# A three-helix minibinder against endonuclease III

A phenylalanine sits in a loop of endonuclease III from a Candidatus Bathyarchaeota archaeon, next to a hydrophobic helical surface bordered by acidic residues. This site is the target of an 86-residue minibinder.

Target sequence: MIPIDRHINRIAHRTGIVEGNAGYDEVRRRLEEAADEDQYLDIHLALIQFGREICRARNPRCSECFLRDLCPTFQERQEKNAANEIGAAAGI

Starting binder: MEELKRAVEEAEEAAKEVVRRLAGNDSRAARIALIIGHAALFRARNLLRRLEEEGEEGRRERRREIRRLVFRNGLKKLANVLRKLQ

The predicted pose of the binder on its target:
């Protein structure tokens, strides 16, 4: 069983592994479906480190993330920034 | 040590290429595999850096962990994603 903590849960929601109000059990189940049981510890440790250092709760380092172009959260942030730039240019 | 460093670097480049090929055709299963692979390679690089800082007396188990991250969680996951694209 892959233990799910706050870092792994955040990654799963940001990247679209789960959607909506999905709980930790759904996150665990989807990650376990993608891996063999003897890989669970390696995956757990890797995702925690990735969440602590790259996909951080504050100021995520998306520039260092290979998956940013596939990440729904990154895309939403880019679209919001572009809309704000258009609004600021047009606003006065 | 150089062999492991090159293996990590090659796996990272393969992962970036898979991401480029997935643009516009991704799936949840492919995204999960890529996220696992990316995190595994990130951890592998950090473990490799620790071995370099500790010198050449790195532990045999840590080298084994790096190989598992690169080949089983990195390259194997990427190969599965590519197979689905064919």
């Amino acid at each position: 069983m892959i233990p799910i903590d706050r870092h792994i849960n955040r990654i799963a929601h940001r990247t679209g592994i789960v959607e909506g109000n999905a709980g930790y059990d759904e996150v665990r189940r989807r990650l376990e479906e993608a891996a063999d049981e003897d890989q669970y510890l390696d995956i757990h440790l890797a995702l925690i480190q990735f969440g602590r250092e790259i996909c951080r709760a504050r100021n995520p380092r998306c520039s260092e993330c290979f998956l940013r172009d596939l990440c729904p959260t990154f895309q939403e942030r880019q679209e919001k920034n572009a809309a704000n730039e258009i609004g600021a240019a047009a606003g006065i | 040590m150089e062999e492991l460093k090159r293996a990590v670097e090659e796996a990272e480049e393969a992962a970036k290429e898979v991401v480029r090929r997935l643009a516009g055709n991704d799936s949840r299963a492919a995204r999960i595999a890529l996220i696992i692979g990316h995190a595994a390679l990130f951890r592998a690089r950090n473990l490799l850096r620790r071995l370099e800082e500790e010198g050449e007396e790195g532990r045999r188990e840590r080298r084994r962990e790096i190989r598992r991250l690169v080949f089983r969680n990195g390259l194997k996951k990427l190969a599965n994603v590519l197979r689905k694209l064919q």

Binder helix 2 lies across the site, helix 1 meets the loop carrying target Phe66, and helix 3 faces target Asp36, Asp38 and Asp42. All structures and outcomes here are computed, and none comes from an assay. Each variant is compared with the parent, the best design up to that point.

## The edges of the site

Binder Arg43 rests on target Leu45 and Ala46 and hydrogen-bonds to Gln49, while binder Leu69 grazes target Asp42. Is R43I with L69E an upgrade?

Prediction: No, a large downgrade, with no reliable placement of the binder. Isoleucine cannot make the hydrogen bond, and glutamate brings negative charge toward an aspartate; either could be responsible.

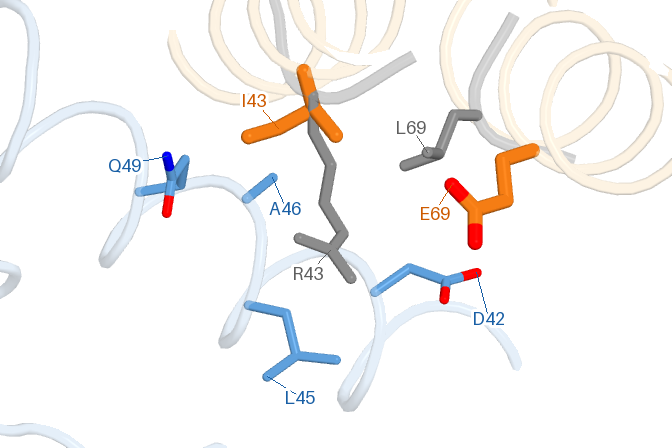
R43I and L69E near target Asp42, Leu45, Ala46 and Gln49, with old side chains gray, new ones orange and target residues blue. Dashes in these pictures mark polar contacts in a single prediction; the description keeps to bonds found in a majority of the models.

Binder Glu12 leans on target Phe66, and binder Leu22 on target Leu70. Would E12D with L22F help or hurt?

Prediction: Neither, really. The shorter aspartate only brushes Phe66 and the phenylalanine finds no lasting contact, while binder Arg31 and Leu34 pick up target Leu70. The original contacts appear replaceable.

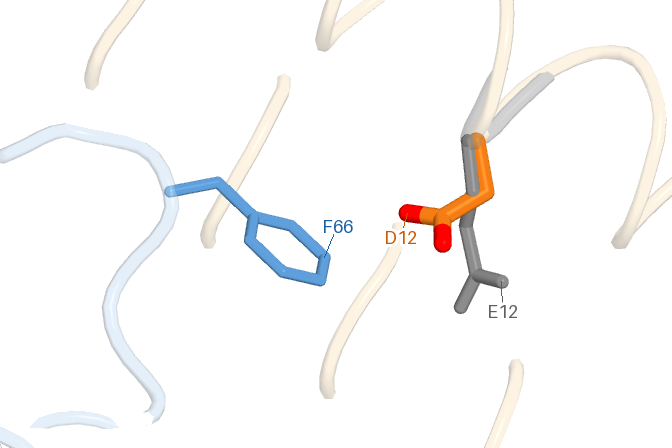
E12D beside target Phe66.

Suppose L22F comes instead with L34N, replacing a binder leucine that touches target Leu67. What happens to binding?

Prediction: Modelled binding stays put. Both new side chains lie against target Leu70. Position 34 tolerates a small polar residue here, suggesting that its leucine is not essential.

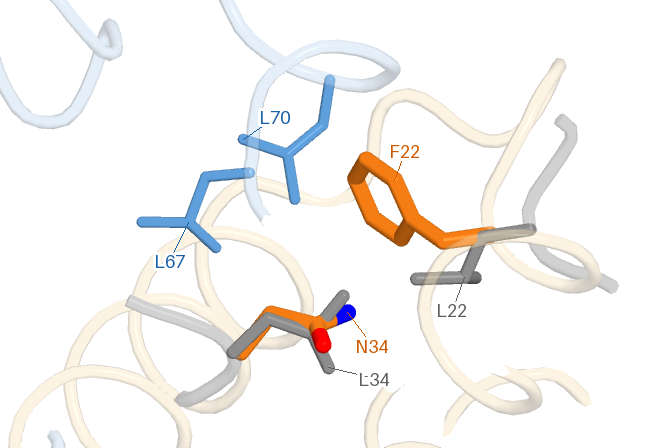
L34N and L22F near target Leu67 and Leu70.

## Around target Phe50

Binder Ala39 sits against target Ala46, Leu47 and Phe50; binder Phe42 covers target Gln49, Phe50, Glu53 and Ile54; binder Asn73 skims target Gln39, Asp42 and Ile43. Is combining A39I, F42Y and N73T an upgrade?

Prediction: No, a downgrade. Isoleucine reaches target Leu67, tyrosine hydrogen-bonds to target Glu53, and threonine stays marginal. However, binder Glu12, Lys16 and Leu22 lose the Phe66 loop, perhaps because extra bulk at 39 shifts the binder.

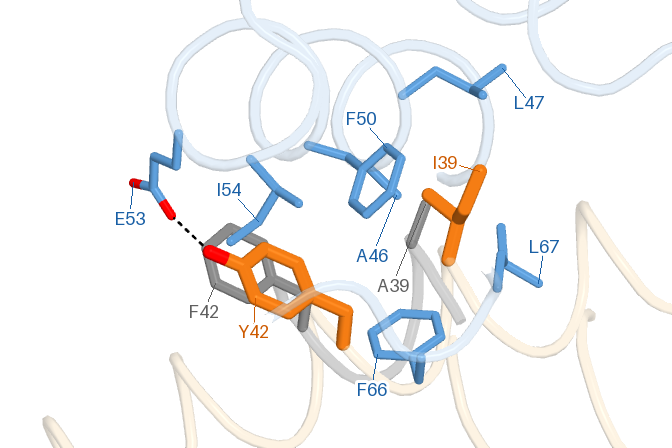
F42Y and A39I among target Ala46, Leu47, Phe50, Glu53, Ile54, Phe66 and Leu67.

Binder Val19 touches target Leu70, and binder Arg72 lies on target Gln39 while pairing with Asp36 and Asp38. Would V19K and R72H, together with F42Y, help or hurt?

Prediction: Help, and this variant becomes the parent. Lysine lies along target Phe66 and Leu70, hydrogen-bonds to the Phe66 backbone and forms a salt bridge with Asp69. Tyrosine keeps the ring's packing and adds a hydrogen bond to target Glu53, while histidine trades the arginine's salt bridges for one to target Gln39. The gain plausibly comes from combining packing with polar contacts, though no substitution is isolated.

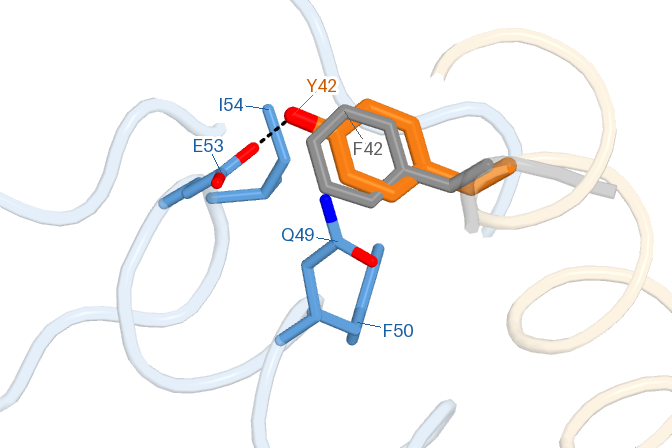
F42Y against target Gln49, Phe50, Glu53 and Ile54.

Binder His38 nestles against target Phe50, Phe66 and Leu67, and binder Asn46 lightly touches target Gln49 and Glu53. What happens to binding with H38R and N46E?

Prediction: Expected binding decreases sharply, and no convincing complex forms. Arginine may fit the histidine's hydrophobic niche poorly, and glutamate may repel Glu53.

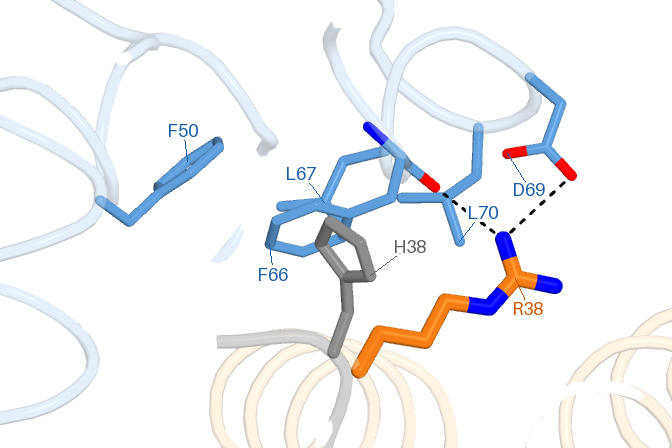
H38R near target Phe50, Phe66, Leu67, Asp69 and Leu70.

## Target Gln39 and the hydrophobic center

Binder Asn73 now hydrogen-bonds to target Gln39, and binder Lys77 to the backbone of target Ala34. Is N73T with K77L an upgrade?

Prediction: Yes, an upgrade, and both substitutions are carried forward. Threonine touches target Gln39 and hydrogen-bonds to Asp42, leucine settles on target Ala35 and Gln39, and binder His72 gains a hydrogen bond to target Asp38. Closer packing of helix 3 seems to outweigh the lost hydrogen bonds.

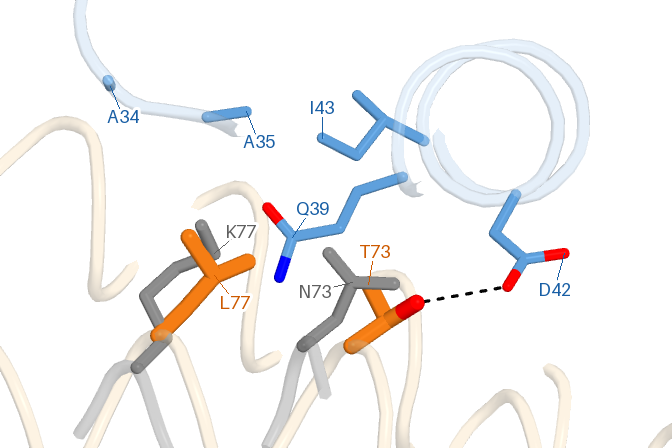
N73T and K77L beside target Ala34, Ala35, Gln39, Asp42 and Ile43.

Binder Leu34 contacts target Leu67, and binder Ile36 contacts target Ile43. Would L34H with I36R help or hurt?

Prediction: Hurt badly, leaving no trustworthy binding mode. Since position 34 accepted asparagine, the likelier cause is a long, charged arginine at 36 facing hydrophobic surface.

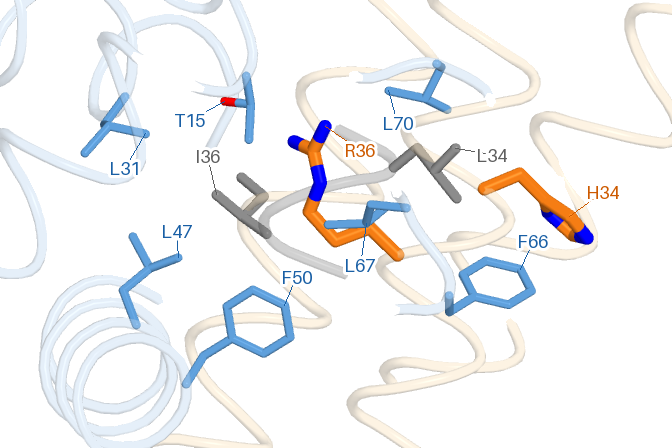
I36R and L34H, laid onto the parent's pose, near target Thr15, Leu31, Leu47, Phe50, Phe66, Leu67 and Leu70.

Binder Ala39 touches target Ala46 and Leu47, while binder Tyr42 spans target Gln49, Phe50, Glu53 and Ile54. What happens to binding with A39I and Y42A?

Prediction: Computed binding decreases. Isoleucine adds target Phe50 and Leu67, but alanine gives up the tyrosine's contacts and touches only target Phe66, which helix 1 no longer rests on. Bulk at 39 apparently cannot replace the ring at 42.

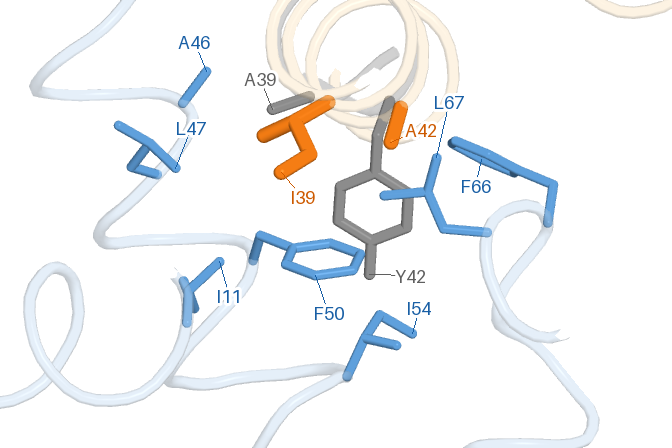
A39I and Y42A among target Ala46, Leu47, Phe50, Ile54, Phe66 and Leu67.

## The flanks of the central helix

Binder Ala15 meets target Phe66, binder Leu22 grazes target Leu70, and binder Ile32 lies on target Ile17, Arg30 and Ala34. Is combining A15L, L22T and I32L an upgrade?

Prediction: No, a large downgrade. Leu15 keeps Phe66, Thr22 has no stable partner, and Leu32 exchanges target Arg30 for Leu31. Binder Arg31 also lets go of target Leu70, but these modest shifts do not explain so large a loss.

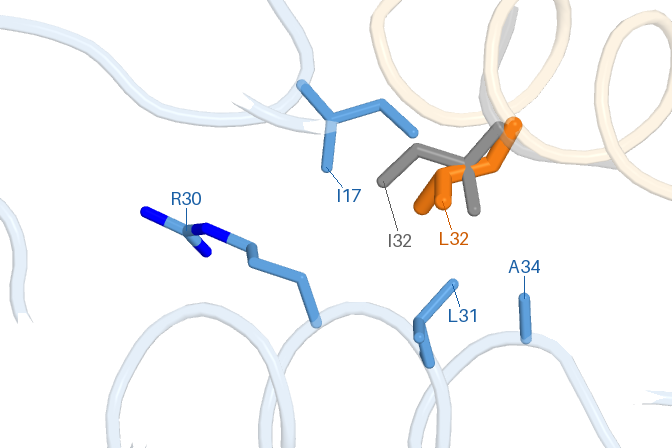
I32L beside target Ile17, Arg30, Leu31 and Ala34.

Binder Lys16 rests on target Phe66, and binder Ala40 only just reaches target Ala46. Would K16E with A40L help or hurt?

Prediction: Hurt. Glutamate retains Phe66, and leucine spreads over target Asp42, Ile43 and Ala46, yet binder Lys19 and Arg31 lose their packing on target Leu70. Leucine may crowd the interface, or glutamate may suit the acidic loop poorly.

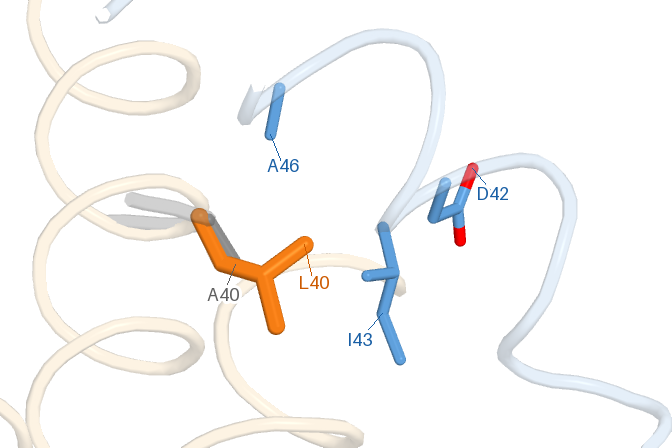
A40L against target Asp42, Ile43 and Ala46.

Binder Leu69 contacts target Asp42, while binder Asn80 has no consistent partner. What happens to binding with L69V and N80R?

Prediction: Modelled binding increases, making this the new parent. Valine pulls back from Asp42. Arginine hydrogen-bonds to the backbones of target Glu33 and Ala34 and forms a salt bridge with Asp36. Carbonyl oxygens at a helix end suit its positive charge, so it is the likelier contributor.

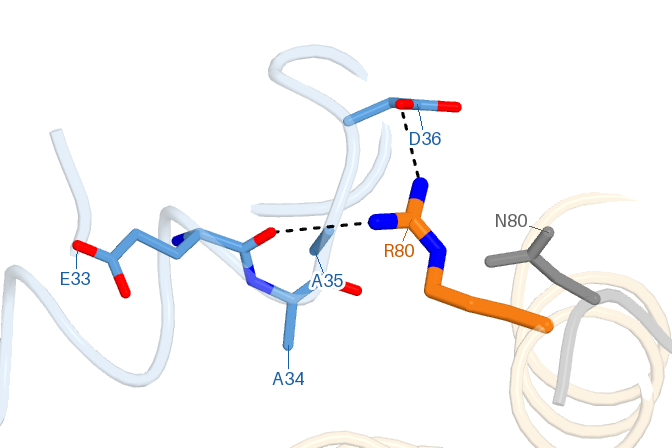
N80R beside target Glu33, Ala34, Ala35 and Asp36.

## The Phe66 loop and neighboring helices

Binder Ile32 lies on target Ile17, Arg30 and Ala34, and binder His38 on target Phe66 and Leu67. Is I32T with H38R an upgrade?

Prediction: No, a downgrade. Threonine swaps target Arg30 for Leu31. Arginine hydrogen-bonds to the target Phe66 backbone and pairs with Asp69, but binder Ala15 and Lys19 lose Phe66. The arginine seems to compete for a role Lys19 already fills.

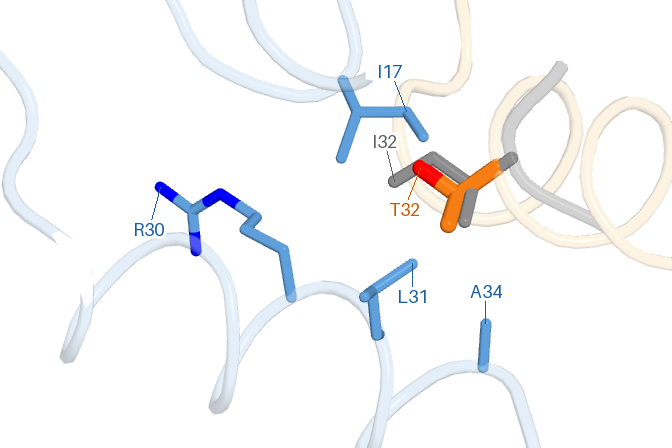
I32T near target Ile17, Arg30, Leu31 and Ala34.

Binder Ile35 fits against target Thr15, Ile17 and Leu67; binder Ala39 against target Ala46 and Leu47; and binder Val69 brushes target Asp42. Would I35T, A39P and V69F together help or hurt?

Prediction: Hurt severely, with no dependable pose. Proline probably disrupts helix 2, threonine offers less hydrophobic surface, and phenylalanine may be too bulky; their effects cannot be separated.

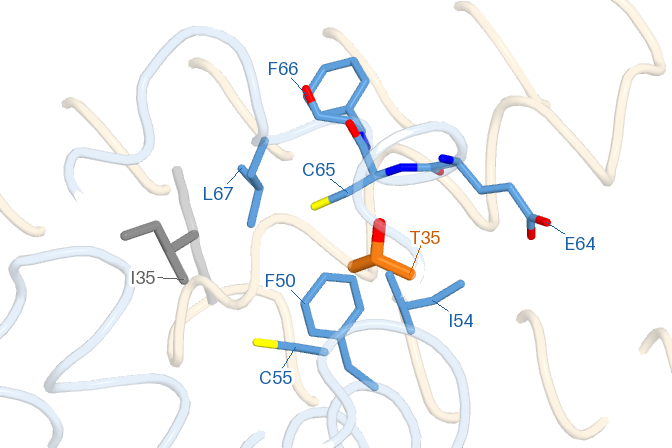
I35T, laid onto the parent's pose, with target Phe50, Ile54, Phe66 and Leu67.

Binder Lys19 holds target Phe66, Asp69 and Leu70, and the hydroxyl of binder Tyr42 bonds to target Glu53. What happens to binding with K19F and Y42F?

Prediction: Expected binding decreases greatly. Phe19 lies on target Leu67, Asp69 and Leu70, and Phe42 keeps the tyrosine's packing. Neither can make the old hydrogen bonds or the salt bridge, which suggests packing alone is insufficient for this pair.

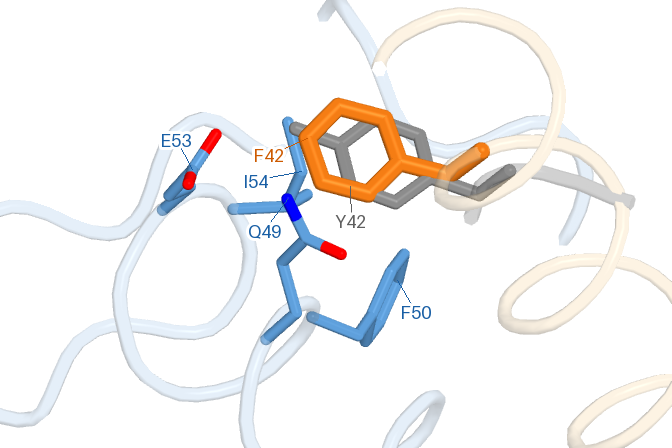
Y42F against target Gln49, Phe50, Glu53 and Ile54.

Binder Ala29 has no regular target contact, while binder His38 rests on target Phe66 and Leu67. Is A29V with H38R an upgrade?

Prediction: No, a large downgrade. Valine reaches target Glu33 and Ala34. Arginine again takes the Phe66 backbone and Asp69 while binder Ala15 and Lys19 lose Phe66, pointing to the same competition.

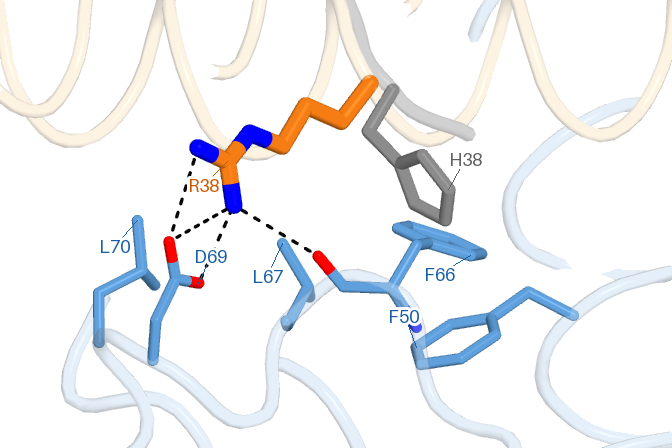
H38R among target Phe50, Phe66, Leu67, Asp69 and Leu70.

Binder Lys76 skims target Gln39, and binder Ala39 touches target Ala46 and Leu47. Would K76R and A39I, together with H38R beside target Phe66, help or hurt?

Prediction: Hurt considerably. Arg76 pairs with target Asp36 and Asp38, Ile39 adds target Phe50, Phe66 and Leu67, and Arg38 pairs with target Asp69. Helix 1 again loses Phe66, a cost these additions apparently cannot repay.

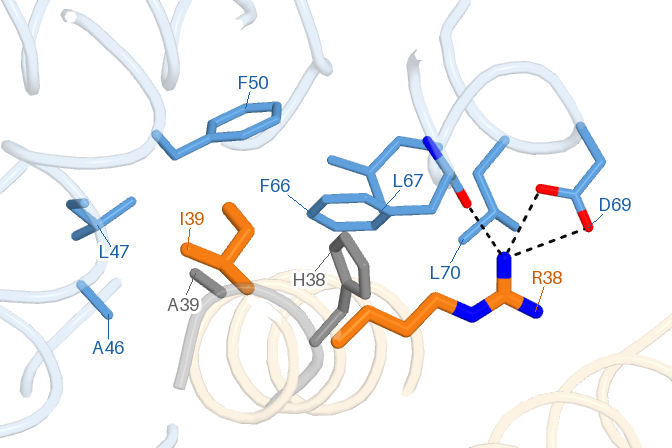
A39I and H38R among target Ala46, Leu47, Phe50, Phe66, Leu67, Asp69 and Leu70.

Suppose binder Ala39 stays, and only H38R at the Phe66 loop and K76R beside target Gln39 are made. What happens to binding?

Prediction: Computed binding still decreases sharply, so A39I is not needed for the loss. The arginines form the same salt bridges, and helix 1 is again parted from Phe66. H38R is the common suspect, although it never appears alone.

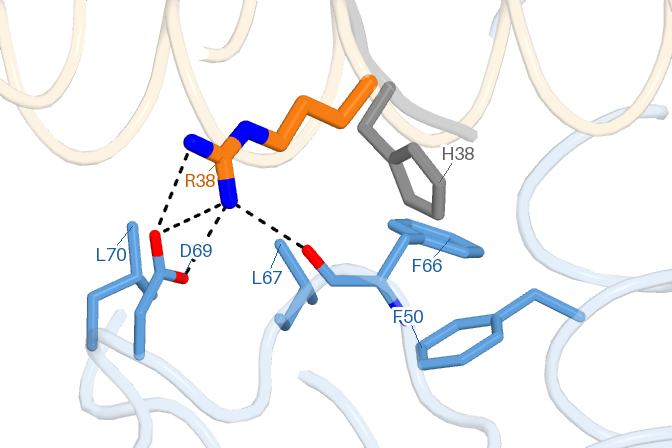
H38R beside target Phe50, Phe66, Leu67, Asp69 and Leu70.

Binder Ala15 touches target Phe66, binder Tyr42 covers target Phe50 and its neighbors, and binder Arg80 engages target Glu33, Ala34 and Asp36. Is combining A15M, Y42N and R80E an upgrade?

Prediction: No, a large downgrade. Methionine keeps Phe66, but asparagine hardly reaches target Phe50, Glu53 and Ile54, and glutamate finds no partner. Losing the ring and reversing the charge beside Asp36 probably both contribute.

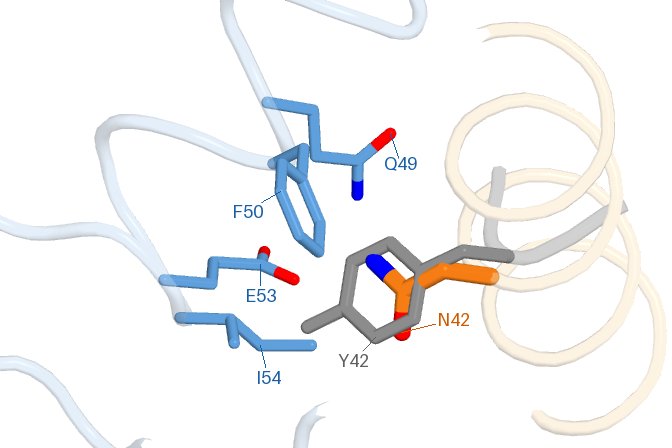
Y42N near target Gln49, Phe50, Glu53 and Ile54.

## What this target wants

The best design carries V19K, F42Y, L69V, R72H, N73T, K77L and N80R. It has a confidently modelled interface and is predicted to be far better than the start.

Final binder: MEELKRAVEEAEEAAKEVKRRLAGNDSRAARIALIIGHAALYRARNLLRRLEEEGEEGRRERRREIRRVVFHTGLKLLARVLRKLQ

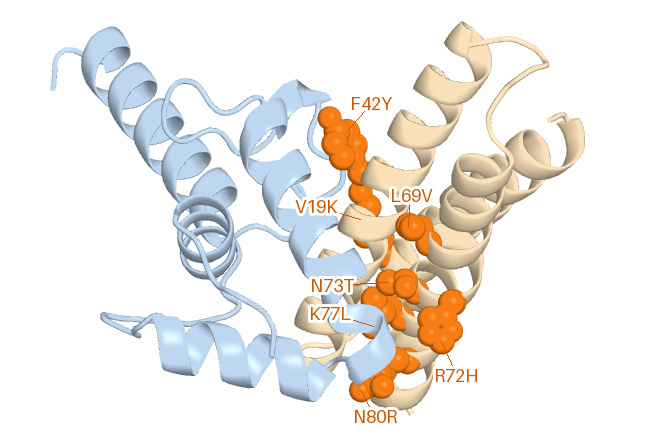
The final complex, with the target pale blue, the binder pale orange and the side chains that differ from the start as orange spheres.

The predictions favor a closely fitted hydrophobic center on binder helix 2: isoleucines at 32, 35 and 36, a small alanine at 39, and histidine at 38 against target Phe66 and Leu67. Binder position 42 favors tyrosine, which covers target Phe50 and hydrogen-bonds to Glu53, with binder Arg43 alongside on target Leu45 and Ala46.

At the edges, they favor positive charges that reach both a backbone carbonyl and an aspartate: binder Lys19 at target Phe66 and Asp69, and binder Arg80 at target Glu33, Ala34 and Asp36. Binder His72 and Thr73 supply hydrogen bonds to target Asp38 and Asp42, while binder Leu77 covers target Ala35 and Ile43.

The predictions disfavor arginine at binder positions 36 and 38, bulk at 39 or 40, proline within helix 2, loss of the ring at 42, and glutamates facing the acidic rim. Because substitutions come in groups, each preference is an inference. Added contacts are a poor guide when they cost helix 1 its hold on target Phe66.